The starting design is a nanobody that lies across a largely helical face of an acylphosphatase from Methanomicrobiales. Every structure here is a computer model, and every binding outcome is predicted from those models rather than measured.

Target: MAIKRSRVIAEGRVQGVGYRMFVRDLAAMYHLNGWVKNCTDGTVEVVIEGEEESVNEMIEAMYARDSYVIRVDRLITKKETPIGDTGFEIRR

Starting binder: EVQLVESGGGLVQAGGSLRLSCAASGFTVSSYIMGWYRQAPGKQRVVVASITRSGSTSYANSVKGRFTISRDNAKNTVYLQMNSLKPEDTAVYYCARLGFTDRGYYLSWGQGTQVTVSS

Co-folded model of the target and the binder:
């Protein structure tokens, strides 16, 4: 199975609306490692690493399409070389 | 009102099996990402198995090949079949729903069911 690492920038109404908690729990549900943080420009930065199919599925779920409150206008993704992250954390 | 009620836990010898059930009300289980968390004494609650809206499943490495998550949409129930149980599987098991309300992201879960595996 291929291991994939992706860095994802979420743009939209993504701060102050529970998005980091959503991302943390998505990562747990897909058994992916990495982290999430709020950025000073109002975006949310996410890194996820693990089984490639799970990474791809989680990125699609990160659009949060069923939410009235969370609005993801765009997810900008960049593939990175896996580094062997463990666990998933919300960073400052 | 959303409710999740876990059952099926108990005391079992190592190598044994248990089937946990999660009866859901107030929503349709097939419309949400559903999962099983567990919390061992002194440890954080972690996901061991999940099932997506489309039916795709995912498992923690520690339970792959031994645990199976499934759902019965007619009974609005999610199951966790646990085989080849080990003492390290001892934990409170929680059924969880990953969802949204008009106030944002919301993780729902029940009161849990205790699983104790003796050697």
């Amino acid at each position: 199975m291929a291991i994939k690492r992706s860095r994802v920038i979420a743009e939209g109404r993504v701060q102050g609306v529970g998005y980091r908690m959503f991302v943390r729990d998505l990562a747990a549900m897909y058994h992916l490692n990495g982290w999430v943080k709020n950025c000073t420009d109002g975006t949310v930065e996410v890194v996820i690493e693990g089984e490639e199919e799970s990474v791809n599925e989680m990125i699609e779920a990160m659009y949060a399409r069923d939410s009235y409150v969370i609005r993801v206008d765009r997810l900008i993704t960049k593939k990175e070389t896996p580094i062997g992250d463990t666990g998933f954390e919300i960073r400052r | 009102e959303v409710q999740l009620v876990e059952s099926g836990g108990g005391l079992v010898q190592a190598g044994g099996s248990l089937r946990l059930s999660c009866a859901a009300s107030g929503f349709t289980v097939s419309s949400y990402i559903m999962g099983w968390y567990r919390q061992a004494p002194g440890k954080q609650r972690v996901v061991v198995a999940s099932i997506t809206r489309s039916g795709s499943t995912s498992y923690a490495n520690s339970v792959k090949g031994r645990f199976t998550i499934s759902r019965d949409n007619a009974k609005n129930t999610v199951y966790l079949q646990m085989n080849s149980l080990k003492p390290e599987d001892t934990a409170v098991y929680y059924c969880a729903r990953l969802g949204f309300t008009d106030r944002g992201y919301y993780l729902s879960w029940g009161q849990g069911t205790q699983v104790t595996v003796s050697s």

Numbering runs sequentially along each chain, not by an antibody scheme. The binder's I33, Y37, V47, S50 and L98 surround target M29, while its V47, S58 and A60 hydrogen-bond to target H31. From CDR3, F100 and Y105 both reach target F22, and from CDR2, R53 forms a salt bridge with target D66. Each round edits the template, the best binder so far.

## Round 1

What does F100V do in CDR3? It comes out far behind in the prediction. The phenylalanine rests against target F22, A64, D66, S67 and I70, whereas the variant cannot be placed reliably. Valine is probably too short to span that patch.

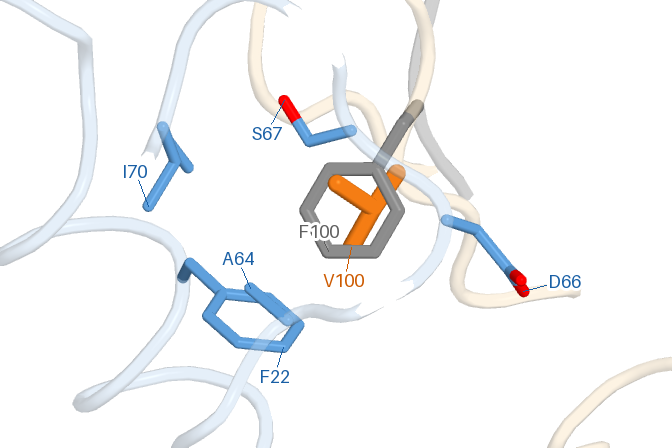
F100V beside target F22, A64, D66, S67 and I70, with the old side chain gray, the new one orange and target residues blue. Dashes in these pictures mark polar contacts in a single prediction; some don't hold up in repeat predictions, and the text doesn't count them.

## Round 2

How does M34T+S50F+G104M fare? The prediction puts it far behind, with no dependable pose. Binder M34 and G104 only graze the target, but S50 touches target M29 and hydrogen-bonds to its backbone. Phenylalanine cannot make that bond and may crowd the site, though no edit is tested alone.

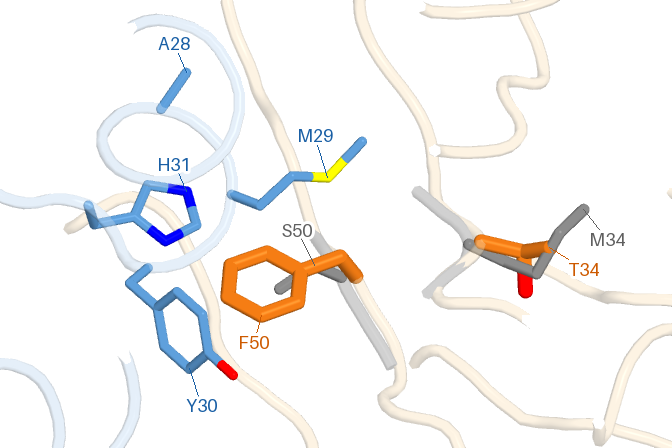
S50F+M34T laid onto the template's pose, beside target A28, M29, Y30 and H31.

## Round 3

What about M34L+S50L+R103Y? This also lands far behind, without a trustworthy placement. Binder R103, like M34, has little contact to lose. Suspicion again falls on replacing the small hydroxyl side chain beside target M29, although position 34 changes in both rounds too.

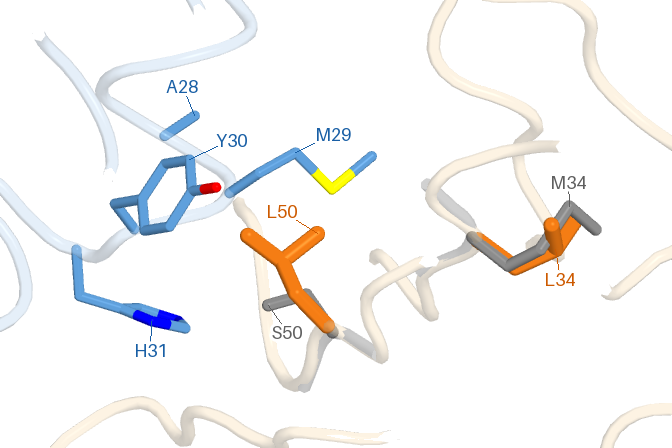
S50L+M34L laid onto the template's pose, beside target A28, M29, Y30 and H31.

## Round 4

What happens with S56Y in CDR2? It comes out ahead in the prediction and becomes the template. Serine only brushes target E57. Tyrosine lies against target Y30, E53, S54 and E57, and hydrogen-bonds to both the side chain and backbone of that S54. Its ring seems to fill unused space while still offering a polar group.

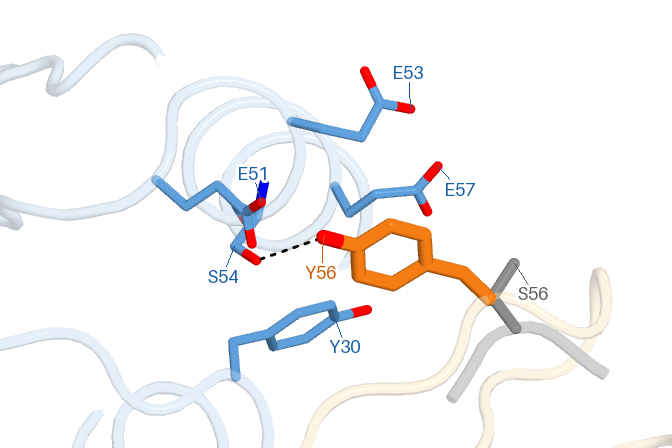
S56Y with target Y30, E51, E53, S54 and E57.

## Round 5

Does D102E change anything? It comes out level, so the template stays. Aspartate skims target V69, while the longer glutamate meets target Y68 and adds a backbone hydrogen bond there. These new contacts bring no clear predicted gain.

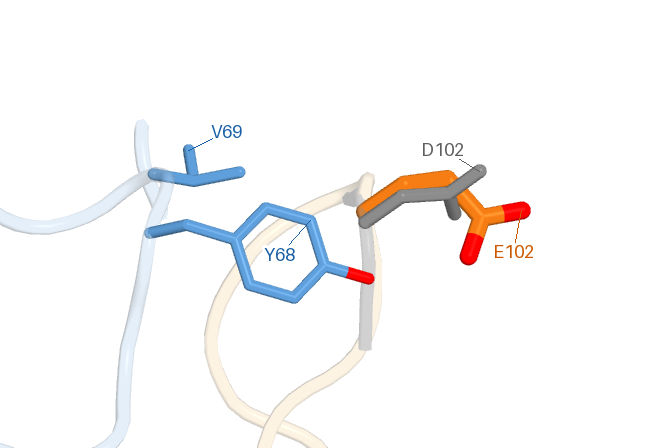
D102E with target Y68 and V69.

## Round 6

Where does S50I+Y56H+G104W land? Far behind in the prediction, with no reliable pose. Isoleucine lacks the hydroxyl that bonds to target M29, histidine may not reach target S54 as tyrosine does, and tryptophan replaces a flexible glycine. Any of these could contribute.

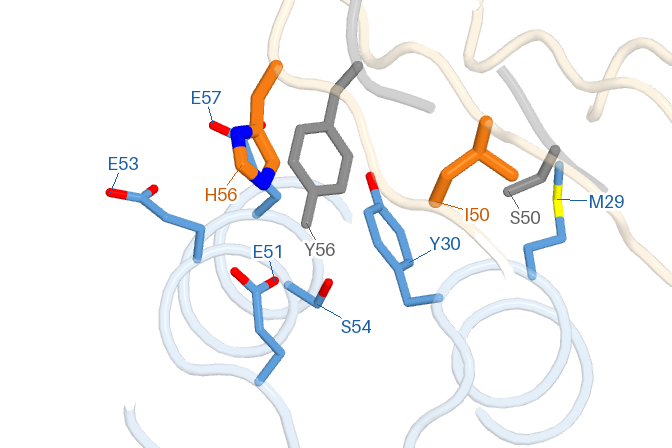
Y56H+S50I with target M29, Y30, E51, E53, S54 and E57.

## Round 7

How does Y56R+L98F+L107G compare? It trails the template by a wide margin. Arginine forms salt bridges with target E53 and E57 but gives up target Y30 and S54. Binder F98 keeps target M29 while losing D25 and L26, and G107 makes no lasting contact. The bridge from binder R53 to target D66 also goes, so the damage may have several sources.

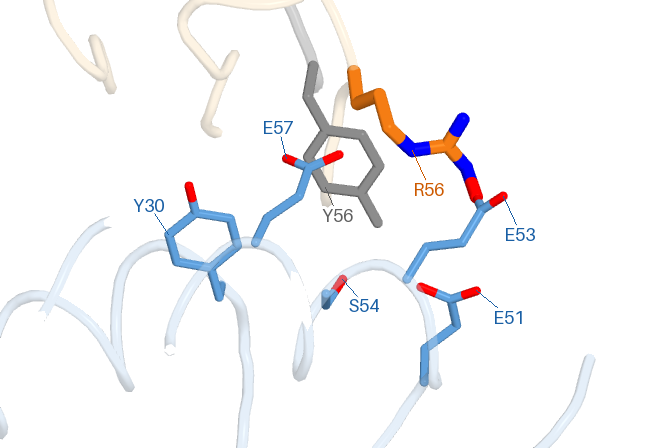
Y56R with target Y30, E51, E53, S54 and E57.

## Round 8

What comes of T52K+Y56S+G104I? The variant falls behind in the prediction. Binder K52 still meets target Y30 and I104 stays peripheral, but S56 offers only a hydrogen bond to target E57. Losing the tyrosine plausibly matters, given round 4, though binder S58 also loses its bond to target H31.

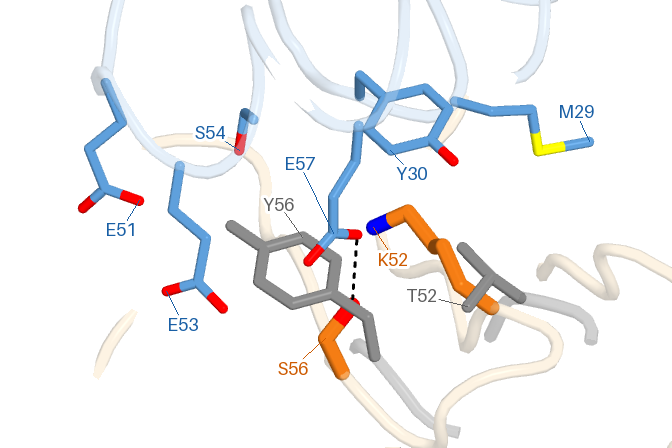
Y56S+T52K with target M29, Y30, E51, E53, S54 and E57.

## Round 9

And R53N+A96S+Y105E? It comes out far behind, and the pose shifts. Binder N53 loses the bridge to target D66, E105 loses tyrosine's hold on target M21, F22 and D25, and position 96 remains marginal. Binder Y106 moves onto target M21 and D25, while binder Y56 sheds part of its contact. Repulsion between the new glutamate and target D25 is one possible cause.

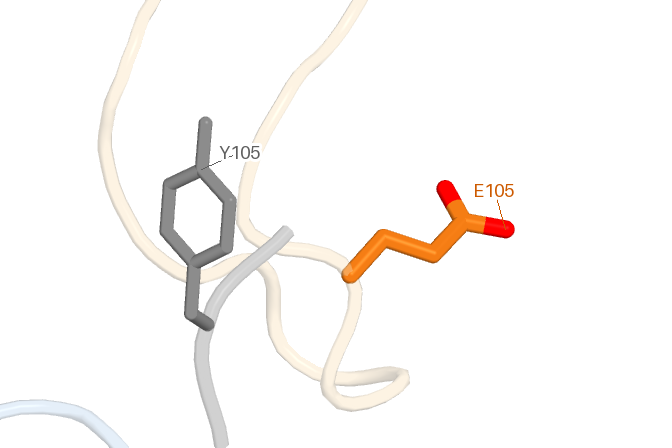
Y105E, with the template laid onto the variant's pose.

## Round 10

What does the charge reversal R103D do? The prediction is about even, and the template stays. Arginine only grazes target V17 and V69, and aspartate makes no steady contact, so charge seems to matter little here.

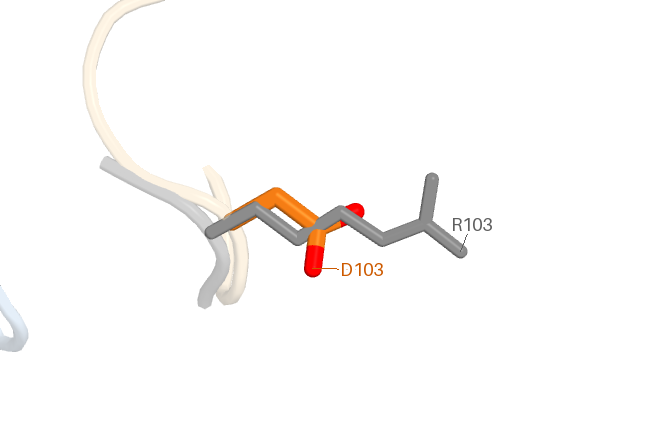
A close view of R103D.

## Round 11

How does L107N fare? It draws level and is not kept. Asparagine turns a glancing touch on target D25 into a hydrogen bond, and binder Y105 gains contact with target G18. The new bond may simply replace one to water.

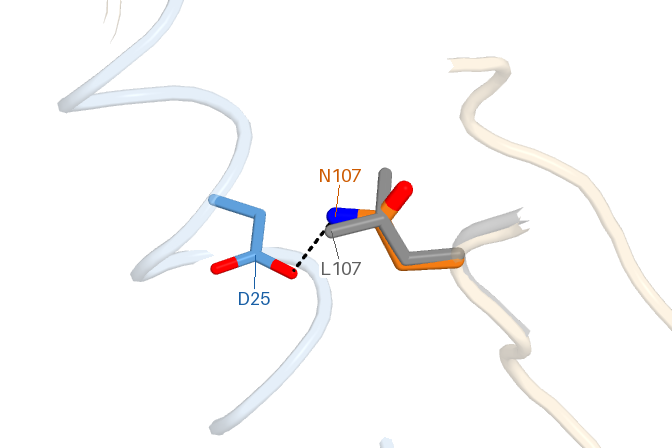
L107N with target D25.

## Round 12

What follows from S58P? It moves ahead in the prediction and joins S56Y in the template. Proline keeps serine's contact with target Y30, and the hydrogen bond to target H31 now runs through the backbone. Binder V47 trades its own bond to that histidine for packing. Proline may help by stiffening this stretch, since the contacts alone explain little.

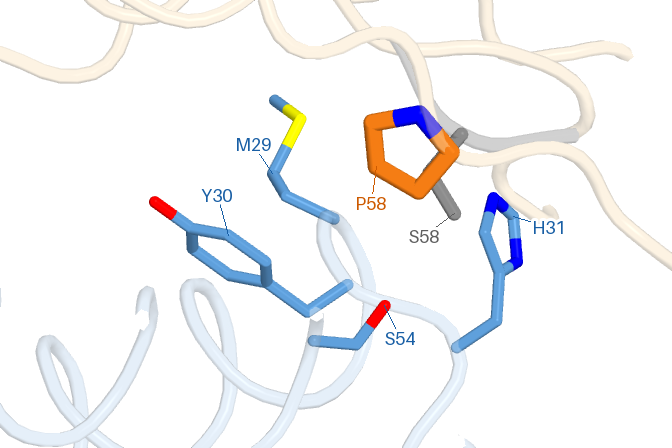
S58P with target M29, Y30, H31 and S54.

## Round 13

Where does T52S+Y106S+L107V land? It comes out ahead, and all three edits enter the template. The contacts do not explain why. Binder position 52 eases off target Y30, 106 has no steady contact either way, and 107 stays marginal. Binder P58 even loses its bond to target H31, and binder K64 a salt bridge to target E51.

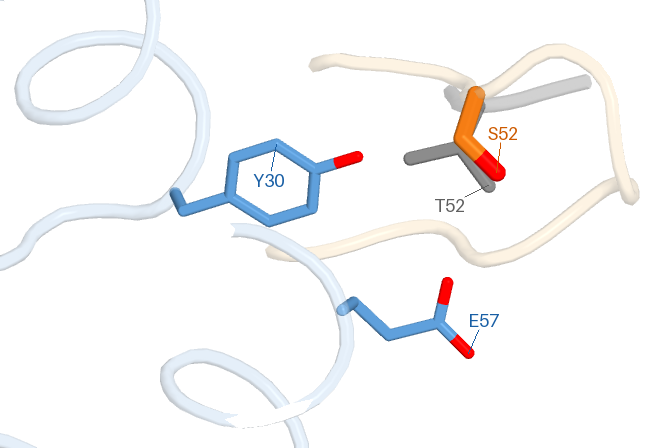
T52S with target Y30 and E57.

## Round 14

Does D102I make a difference? The prediction hardly moves, and the template stays. Acidic or hydrophobic, this side chain only skims target V69.

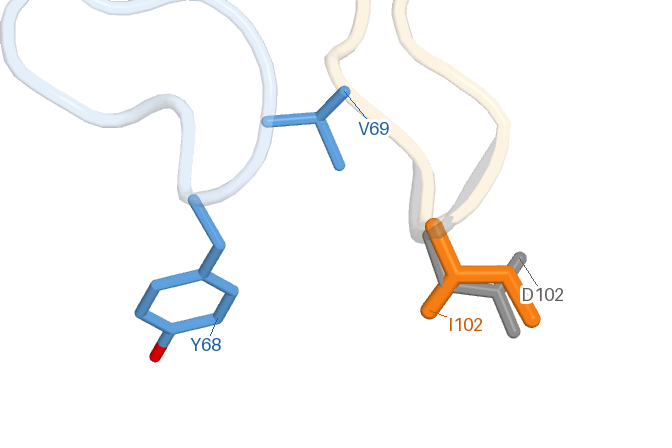
D102I with target Y68 and V69.

## Round 15

What about S52G+R53P+D102E? It finishes level and is not carried forward. Binder G52 and P53 make no lasting contact, so the bridge to target D66 disappears, while binder E102 meets target Y68. That bridge appears dispensable, unless the other edits compensate.

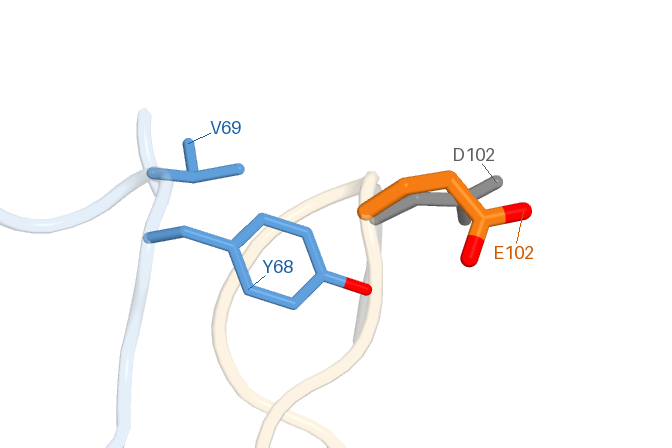
D102E with target Y68 and V69.

## Round 16

How does Y56R do by itself? It comes out behind in the prediction. Arginine forms salt bridges with target E51, E53 and E57 and a hydrogen bond to target S54, and binder I33 and S52 gain contacts. Yet tyrosine's packing against target Y30 and S54 is gone, as is its backbone bond. The ring's fit apparently outweighs complementary charge.

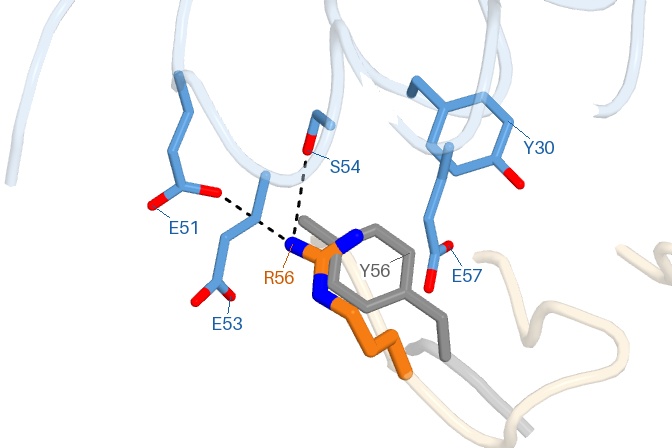
Y56R with target Y30, E51, E53, S54 and E57.

## Round 17

What does Y105I do? The prediction places it behind the template. Tyrosine covers target M21, F22 and D25 and hydrogen-bonds to the aspartate, whereas isoleucine holds none of them, probably for lack of reach and a hydroxyl. New contacts from binder I33, P58 and K64 do not make up the loss.

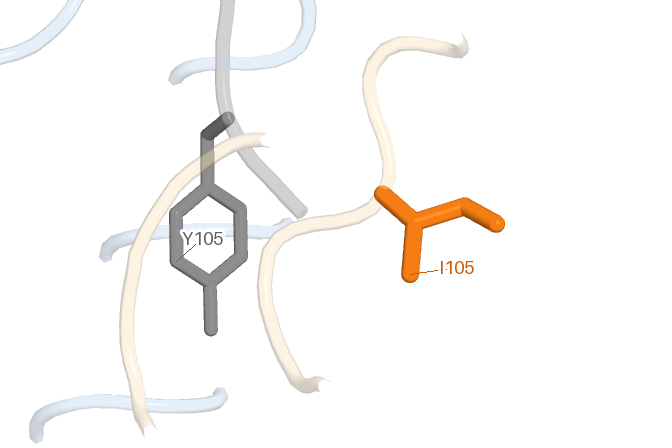
Y105I, with the template laid onto the variant's pose.

## The final design

The best design is the template from round 13, carrying T52S+S56Y+S58P+Y106S+L107V. It comes out far ahead of the start in the prediction, with a confidently modelled interface.

Final binder: EVQLVESGGGLVQAGGSLRLSCAASGFTVSSYIMGWYRQAPGKQRVVVASISRSGYTPYANSVKGRFTISRDNAKNTVYLQMNSLKPEDTAVYYCARLGFTDRGYSVSWGQGTQVTVSS

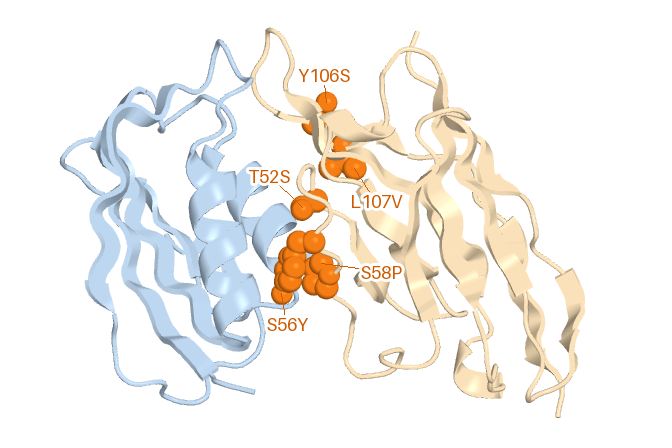
The whole final complex, with the target pale blue, the binder pale orange and the side chains that differ from the start as orange spheres.

The predictions favor a binder that encloses target M29 with I33, Y37, V47 and L98 and keeps a small hydrogen-bonding serine at 50. Around that core they favor aromatic side chains: Y56 against target Y30 and S54, F100 in the patch between target F22 and I70, and Y105 bonded to target D25. Proline suits binder position 58, beside target Y30, while positions 102, 103 and 107 tolerate varied chemistry.

They argue against replacing those aromatics with smaller aliphatic side chains, or trading Y56 for arginine despite the acidic surface nearby. Bulky hydrophobic residues at binder position 50 also look best avoided, although they appear only alongside other edits. On this target, an added hydrogen bond or salt bridge does not by itself promise better predicted binding.